# Designing a minibinder for an LprI-like protein

The target is a bacterial lysozyme inhibitor LprI-like N-terminal domain-containing protein.

Target sequence: MLKKCLVAMIFFFMTLTSAFSDQAAWIKKSDAYKAGEMINSGTVLRAYCAPCGDTKWTDLPVKQVEVKNADAEFYQVFINGKGIDLAYVYTEQEGKWVNLAMLLGLDVSDAPKFLPEPNDADSESEVHLIDNILNQCMAKDSSNANMVNCHYEAYELWDAELNKVYNQLRVRLTPKQQKALKIAQLGWIKYRDLEFKLIGSVHGSLQGSMYKLIQAAERMDIVRERTLRLRSYTDLLEGH

Starting binder sequence: MSKAEKQREFDRFLDRYFPQLEPPERYLLRVLFKRNPGAALQYIINNYGGEKPREVELLREFVRRIRR

Backbone model:
Amino acid sequence: MLKKCLVAMIFFFMTLTSAFSDQAAWIKKSDAYKAGEMINSGTVLRAYCAPCGDTKWTDLPVKQVEVKNADAEFYQVFINGKGIDLAYVYTEQEGKWVNLAMLLGLDVSDAPKFLPEPNDADSESEVHLIDNILNQCMAKDSSNANMVNCHYEAYELWDAELNKVYNQLRVRLTPKQQKALKIAQLGWIKYRDLEFKLIGSVHGSLQGSMYKLIQAAERMDIVRERTLRLRSYTDLLEGH
Amino acid sequence: MSKAEKQREFDRFLDRYFPQLEPPERYLLRVLFKRNPGAALQYIINNYGGEKPREVELLREFVRRIRR
């Protein structure tokens, strides 16, 4: 219960002030509508504006997107009812966070093309956002019980991510390739379930919270590894 | 550095600085490290931060180095 609130609080604590500006955010009609099509409700963008004083990026969860006329031929994109300067908003592409205005071909001289990496060694390398959420969860309470629960929550996030990645890959495939993907995924699900039983059998006969943590970690890792594997196919197809 | 090389260096690190680790704890650390070196670091902080603060800092530097 508290952990569900914590995840929701992380998304709801994201400030939007660093991504908002007045006339500087006005763009041509065609660019505004292209941006509106690139931004989907239910996704998370990142906001980062160094000129605004930001020292790090923040998550910007998207609940609604609107494109509105601002003045004469100029338009602005609104996210969650707030006008957005696309120069300071980032979307994830191929595991990198890319400046949205630059993806549209707009001239942006005061923002980096990619989000800066955090200076903290505990975050940001080639690890996924879910890996960072897990580590932050574990840092809040040193008990083995908390670390087990953190892995259960991360498992659910990876399961949801696997579904997203599977669908993203599928829409890029031919019908023949889609059939092969479906067959492979059904086989993997059977493998996963058998592996979960083996993990439980090997470790479950042993006493102690350590073995519960091992089981939670190994089960999560099976789903994580499959997710990243399918994502690598999408990365290949997009990179040509 | 390859994943296998990183794992071998981590095994050597544990042998040198955490020789008291029992087999299941070492196994867990190998599982965590393979996925994310930061997860292994966080586990060590949680369980050894009070009694082995120097070794924790050495691990922090180790993790920083291998992520490059």

All structures and binding outcomes here are computed predictions, not measurements.

Variant 1. What does L to Q at position 32, in the binder's second helix, do? Result: predicted binding is about the same, and the starting design remains the baseline. The leucine only grazes target H151 and A217, and the glutamine only grazes M138 and H151, which may explain the tolerance. As the binder shifts, its N36 and A39 gain hydrogen bonds to target N135, while its R60 loses a salt bridge to target D122.

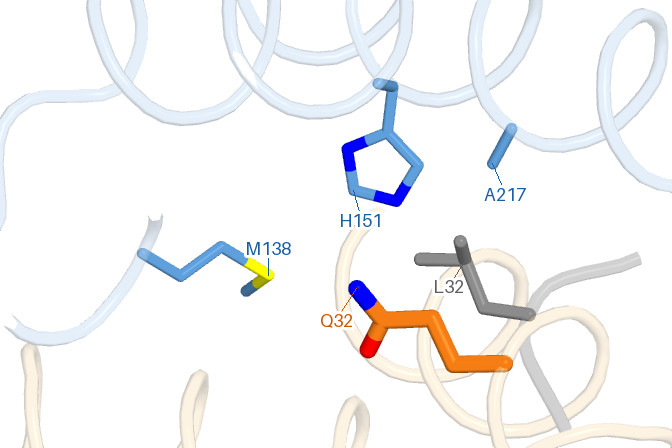
L to Q at position 32, with the old side chain gray, the new one orange and target M138, H151 and A217 blue. These views use one predicted model apiece and draw its polar contacts as dashes; the text counts only contacts that most of the models share.

Variant 2. What about A to P at position 39, in helix 3, with R to F at position 67, in helix 4? Result: a predicted loss, so neither is kept. In the baseline, A39 brushes target N135 and M138, and R67 rests against target S125. The variant cannot be placed reliably. Proline may disturb the helix, but either mutation could be responsible.

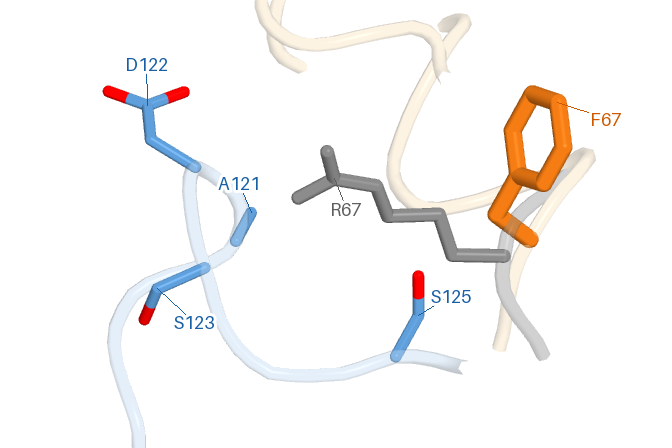
R to F at position 67, overlaid on the baseline pose near target D122, S123 and S125.

Variant 3. How does Q to F at position 42, in helix 3, fare? Result: the variant is predicted to bind worse and is dropped. The glutamine lies against target M138 and A139. A rigid ring may fit there less easily than a flexible polar chain, though the new binding position is too uncertain to tell.

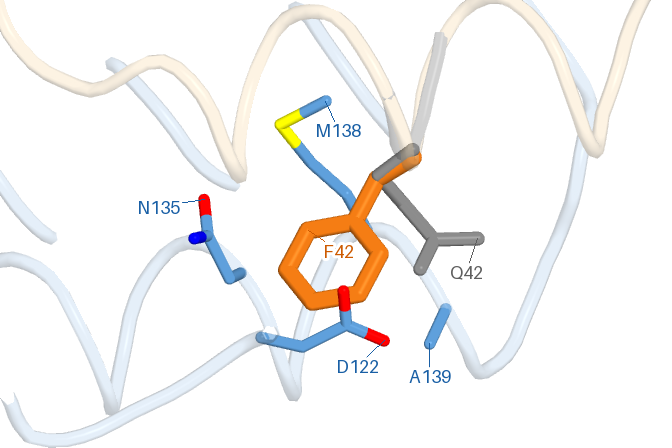
Q to F at position 42, overlaid on the baseline pose near target N135, M138 and A139.

Variant 4. What follows from L to N at position 28, in helix 2, plus Y to F at position 43, in helix 3? Result: a large predicted loss, and the baseline stands. Binder L28 nestles among target M210, L213 and I214, while Y43 meets target M147 and L213. Polar asparagine plausibly suits this greasy patch poorly, but with paired mutations and no dependable pose, the cause stays open.

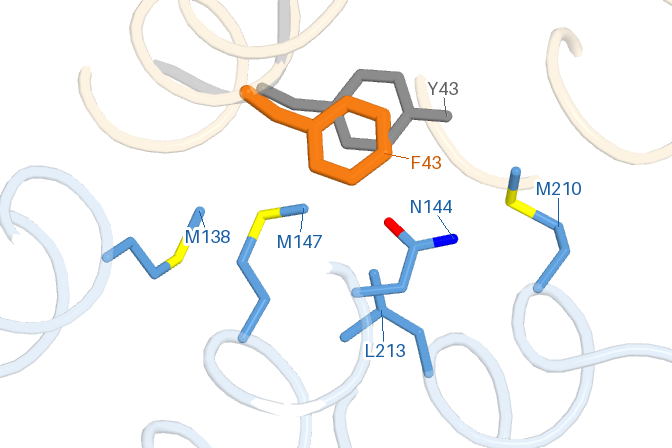
Y to F at position 43, overlaid on the baseline pose near target M147, M210 and L213.

Variant 5. Does R to I at position 67 change anything? Result: predicted binding holds about level, and the mutation is left behind. Contact with target S125 gives way to a light touch on A50 and V127. The binder shifts, and its R35 trades a salt bridge to target D221 for one to E225. Arginine seems dispensable at position 67.

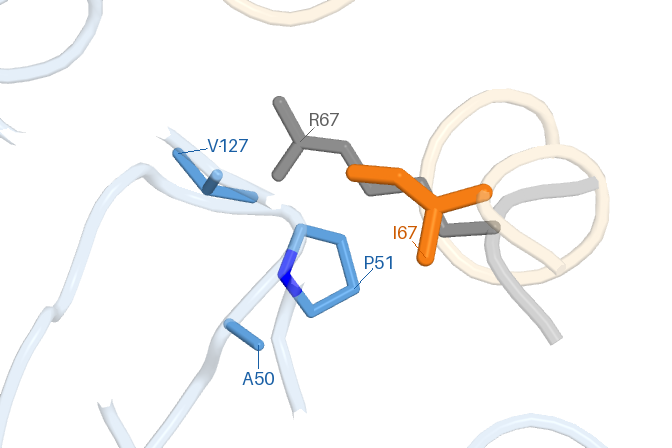
R to I at position 67 near target A50, P51 and V127, with the old binder overlaid on the new pose.

Variant 6. What happens with P to V at position 24 and L to V at position 32, both in helix 2? Result: this is a poorer predicted binder, and both are discarded. Binder P24 leans on target Y211, while L32 makes only faint contact. Valine's branching near the backbone may unsettle the helix, but there is no trustworthy pose to explain the loss.

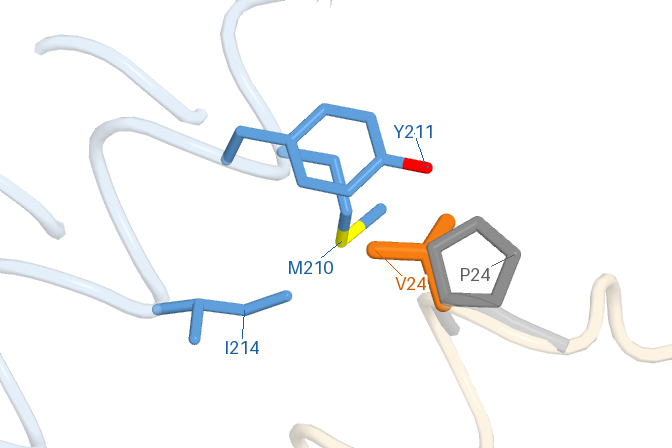
P to V at position 24, overlaid on the baseline pose near target M210, Y211 and I214.

Variant 7. What about N to K at position 47, in helix 3? Result: a predicted gain, making this the new baseline. The asparagine scarcely reaches target N144 and M147, whereas lysine hydrogen bonds to N144 and the backbone of S142. Its length probably brings a donor within reach of this edge of the site. The gain comes even though binder Y43 loses contact with target L213, and binder R60 its salt bridge to target D122.

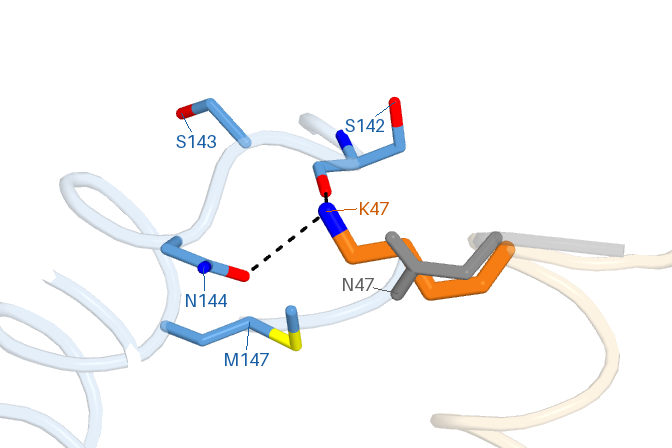
N to K at position 47, beside target S142, S143, N144 and M147.

Variant 8. How does P to S at position 24 fare? Result: little changes in predicted binding, so proline stays. Serine still meets target Y211 and adds M210, but the binder shifts and its Q42 leaves target M138 and A139. These changes may offset each other, and proline does not appear essential.

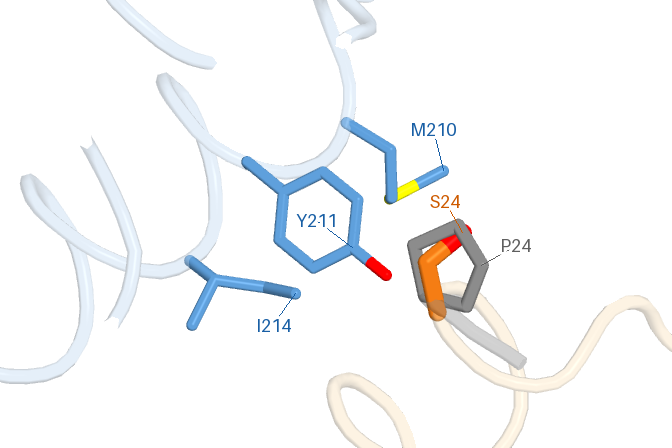
P to S at position 24 near target M210, Y211 and I214, with the old binder overlaid on the new pose.

Variant 9. What do L to Y at position 28 and Y to H at position 48, in helix 3, do together? Result: the variant is predicted to bind better, and both enter the baseline. In a shifted pose, Y28 keeps leucine's contacts with target M210, L213 and I214 and extends to H151 and A217. Neither residue at binder position 48 touches the target consistently. The larger ring may fill the hydrophobic patch more fully, but neither mutation can be credited alone.

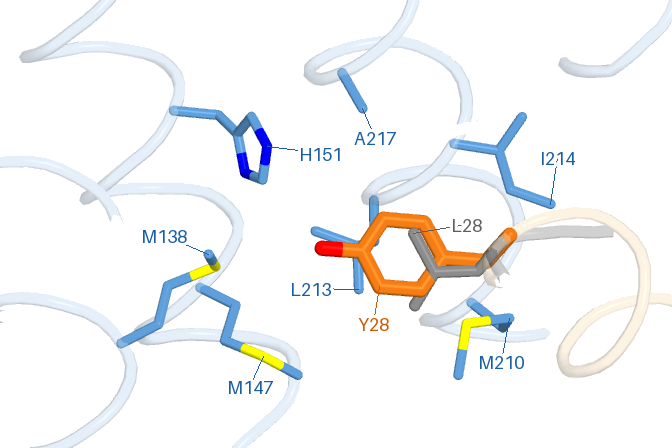
L to Y at position 28 near target H151, M210, L213, I214 and A217, with the old binder overlaid on the new pose.

Variant 10. What is the effect of R to F at position 60, in helix 4? Result: a far poorer predicted binder, so arginine stays. In this baseline, R60 forms a salt bridge with target D110. Phenylalanine finds no lasting contact, and the binder moves. Losing the charge pair may contribute, although the earlier bridge to target D122 disappears in variants 1 and 7 without a net penalty.

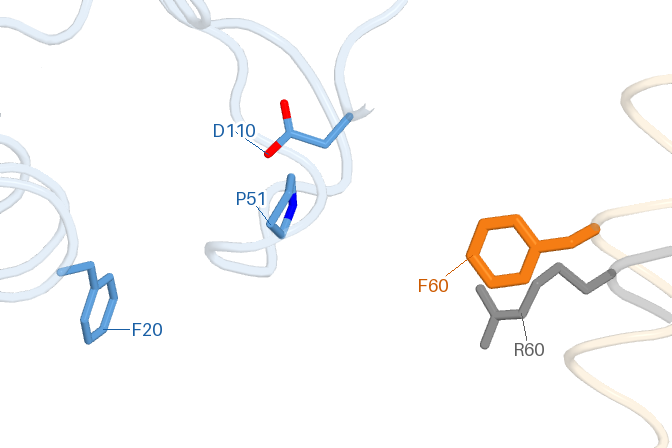
R to F at position 60, with target F20, P51 and D110.

Variant 11. What comes of R to S at position 35, in helix 2? Result: a predicted gain, and serine joins the baseline. Arginine forms a salt bridge with target D221, hydrogen bonds to H151 and lies against M220 and R224. Serine hydrogen bonds to D221 and has a backbone hydrogen bond with R224. As the binder resettles, its Y28 and N36 gain hydrogen bonds to target H151 and the D131 backbone, respectively. A small neutral residue may let the helix seat better while removing positive charge beside target R224.

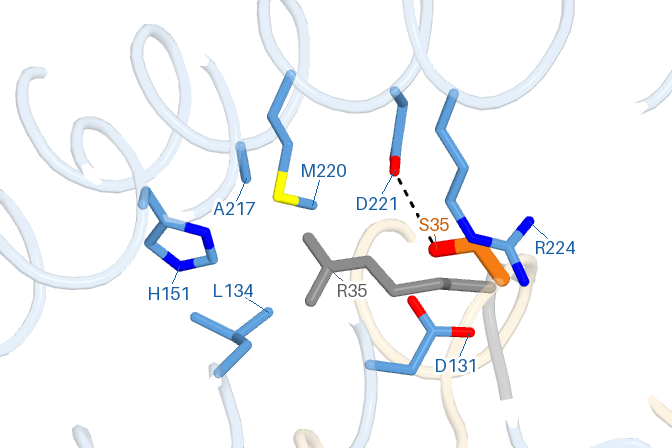
R to S at position 35, with target H151, M220, D221 and R224.

Variant 12. How about Y to W at position 28 with K to R at position 47? Result: the pair is predicted to bind far worse and is dropped. In the baseline, Y28 covers the hydrophobic patch and hydrogen bonds to target H151, while K47 bonds to target S142 and N144. Either bulkier replacement might crowd its site, but no reliable pose emerges to show this.

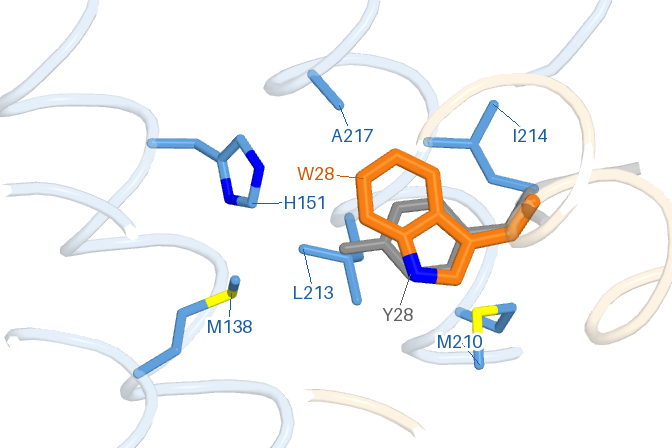
Y to W at position 28, with target H151, M210, L213 and I214.

Variant 13. What happens with Y to L at position 28 plus R to E at position 54, in helix 4? Result: predicted binding is essentially unchanged, and the baseline stays. Leucine retains target M210, L213 and I214 but gives up A217 and the hydrogen bond to H151. Binder position 54 has no persistent contact either way. Unless E54 compensates, the shared hydrophobic contacts seem to matter more than tyrosine's extra reach, a reason not to attribute variant 9 to Y28 alone.

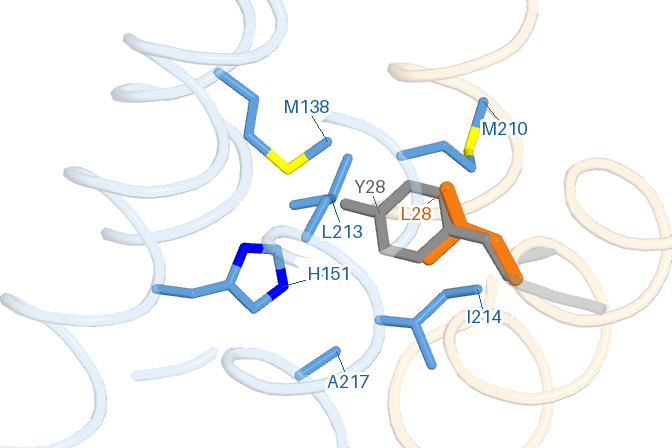
Y to L at position 28, with target H151, M210, L213, I214 and A217.

Variant 14. What does N to L at position 46, in helix 3, do? Result: a predicted loss, so asparagine is retained. It hydrogen bonds to the backbone of target M138 and touches S142. Leucine sits against target A139, S142 and M147, but its side chain cannot form that bond. The added nonpolar contact apparently fails to make up for it.

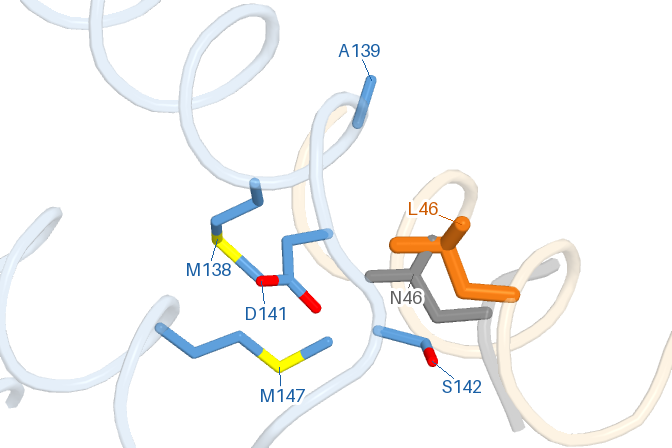
N to L at position 46, with target M138, A139, S142 and M147.

Variant 15. How do Y to F at position 28 and S to E at position 35 fare together? Result: a large predicted loss, and neither is kept. F28 preserves the hydrophobic contacts but lacks the hydrogen bond to target H151. E35 gains a salt bridge with target R224, yet loses the bond to D221 and sits near negatively charged E225. Since variant 13 tolerates losing the H151 bond, repulsion at E35 is the likelier cause, though it is not tested alone.

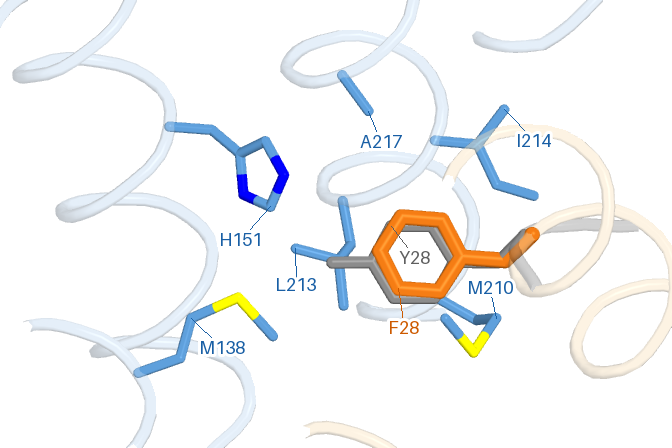
Y to F at position 28, with target H151, M210, L213, I214 and A217.

Variant 16. What about Y to F at position 43 with N to T at position 46? Result: this variant is predicted to bind worse and is set aside. F43 keeps tyrosine's contacts with target M147 and M210 and adds M138. T46 preserves the hydrogen bond to the target M138 backbone and the contact with S142, and adds M147. The contacts do not explain this loss.

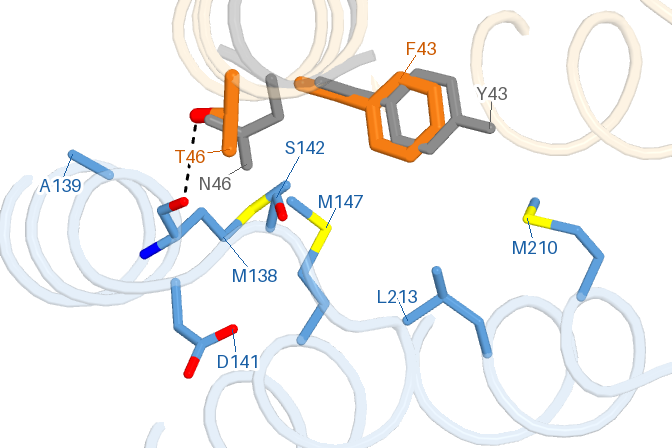
N to T at position 46 and Y to F at position 43, with target M138, S142, M147 and M210.

The best design overall is variant 11, which carries L to Y at position 28, R to S at position 35, N to K at position 47 and Y to H at position 48. It is a far better predicted binder than the start, with a confidently modelled interface.

Final binder sequence: MSKAEKQREFDRFLDRYFPQLEPPERYYLRVLFKSNPGAALQYIINKHGGEKPREVELLREFVRRIRR

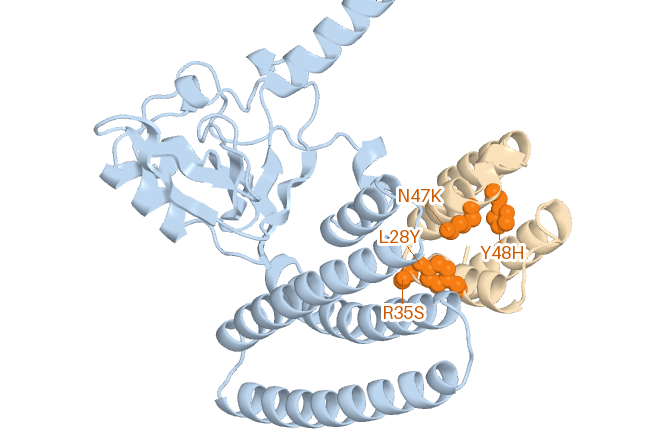
The final complex, with the target pale blue, the binder pale orange and side chains that differ from the start as orange spheres.

The predictions favor a hydrophobic center bordered by hydrogen bonds, carried mainly by binder helices 2 and 3. At the center, position 28 suits tyrosine or leucine against target M210, L213 and I214. Binder Y27, V31 and Y43 extend that surface, with Y27 also hydrogen bonding to target E218, though positions 27 and 31 are untested.

Around the center, the predictions favor polar side chains of suitable length: a small neutral serine at 35 beside target D221 and R224, asparagine at 46 for the target M138 backbone, and a long lysine at 47 to reach target S142 and N144. The mutations at 35 and 47 have the clearest support, since each gives a predicted gain alone.

The predictions argue against phenylalanine at binder positions 42 or 60 and leucine at 46, each a nonpolar replacement for a polar contact. Asparagine or tryptophan at 28, glutamate at 35, proline at 39, phenylalanine at 43 and arginine at 47 also call for caution, though their predicted losses all come with a second mutation.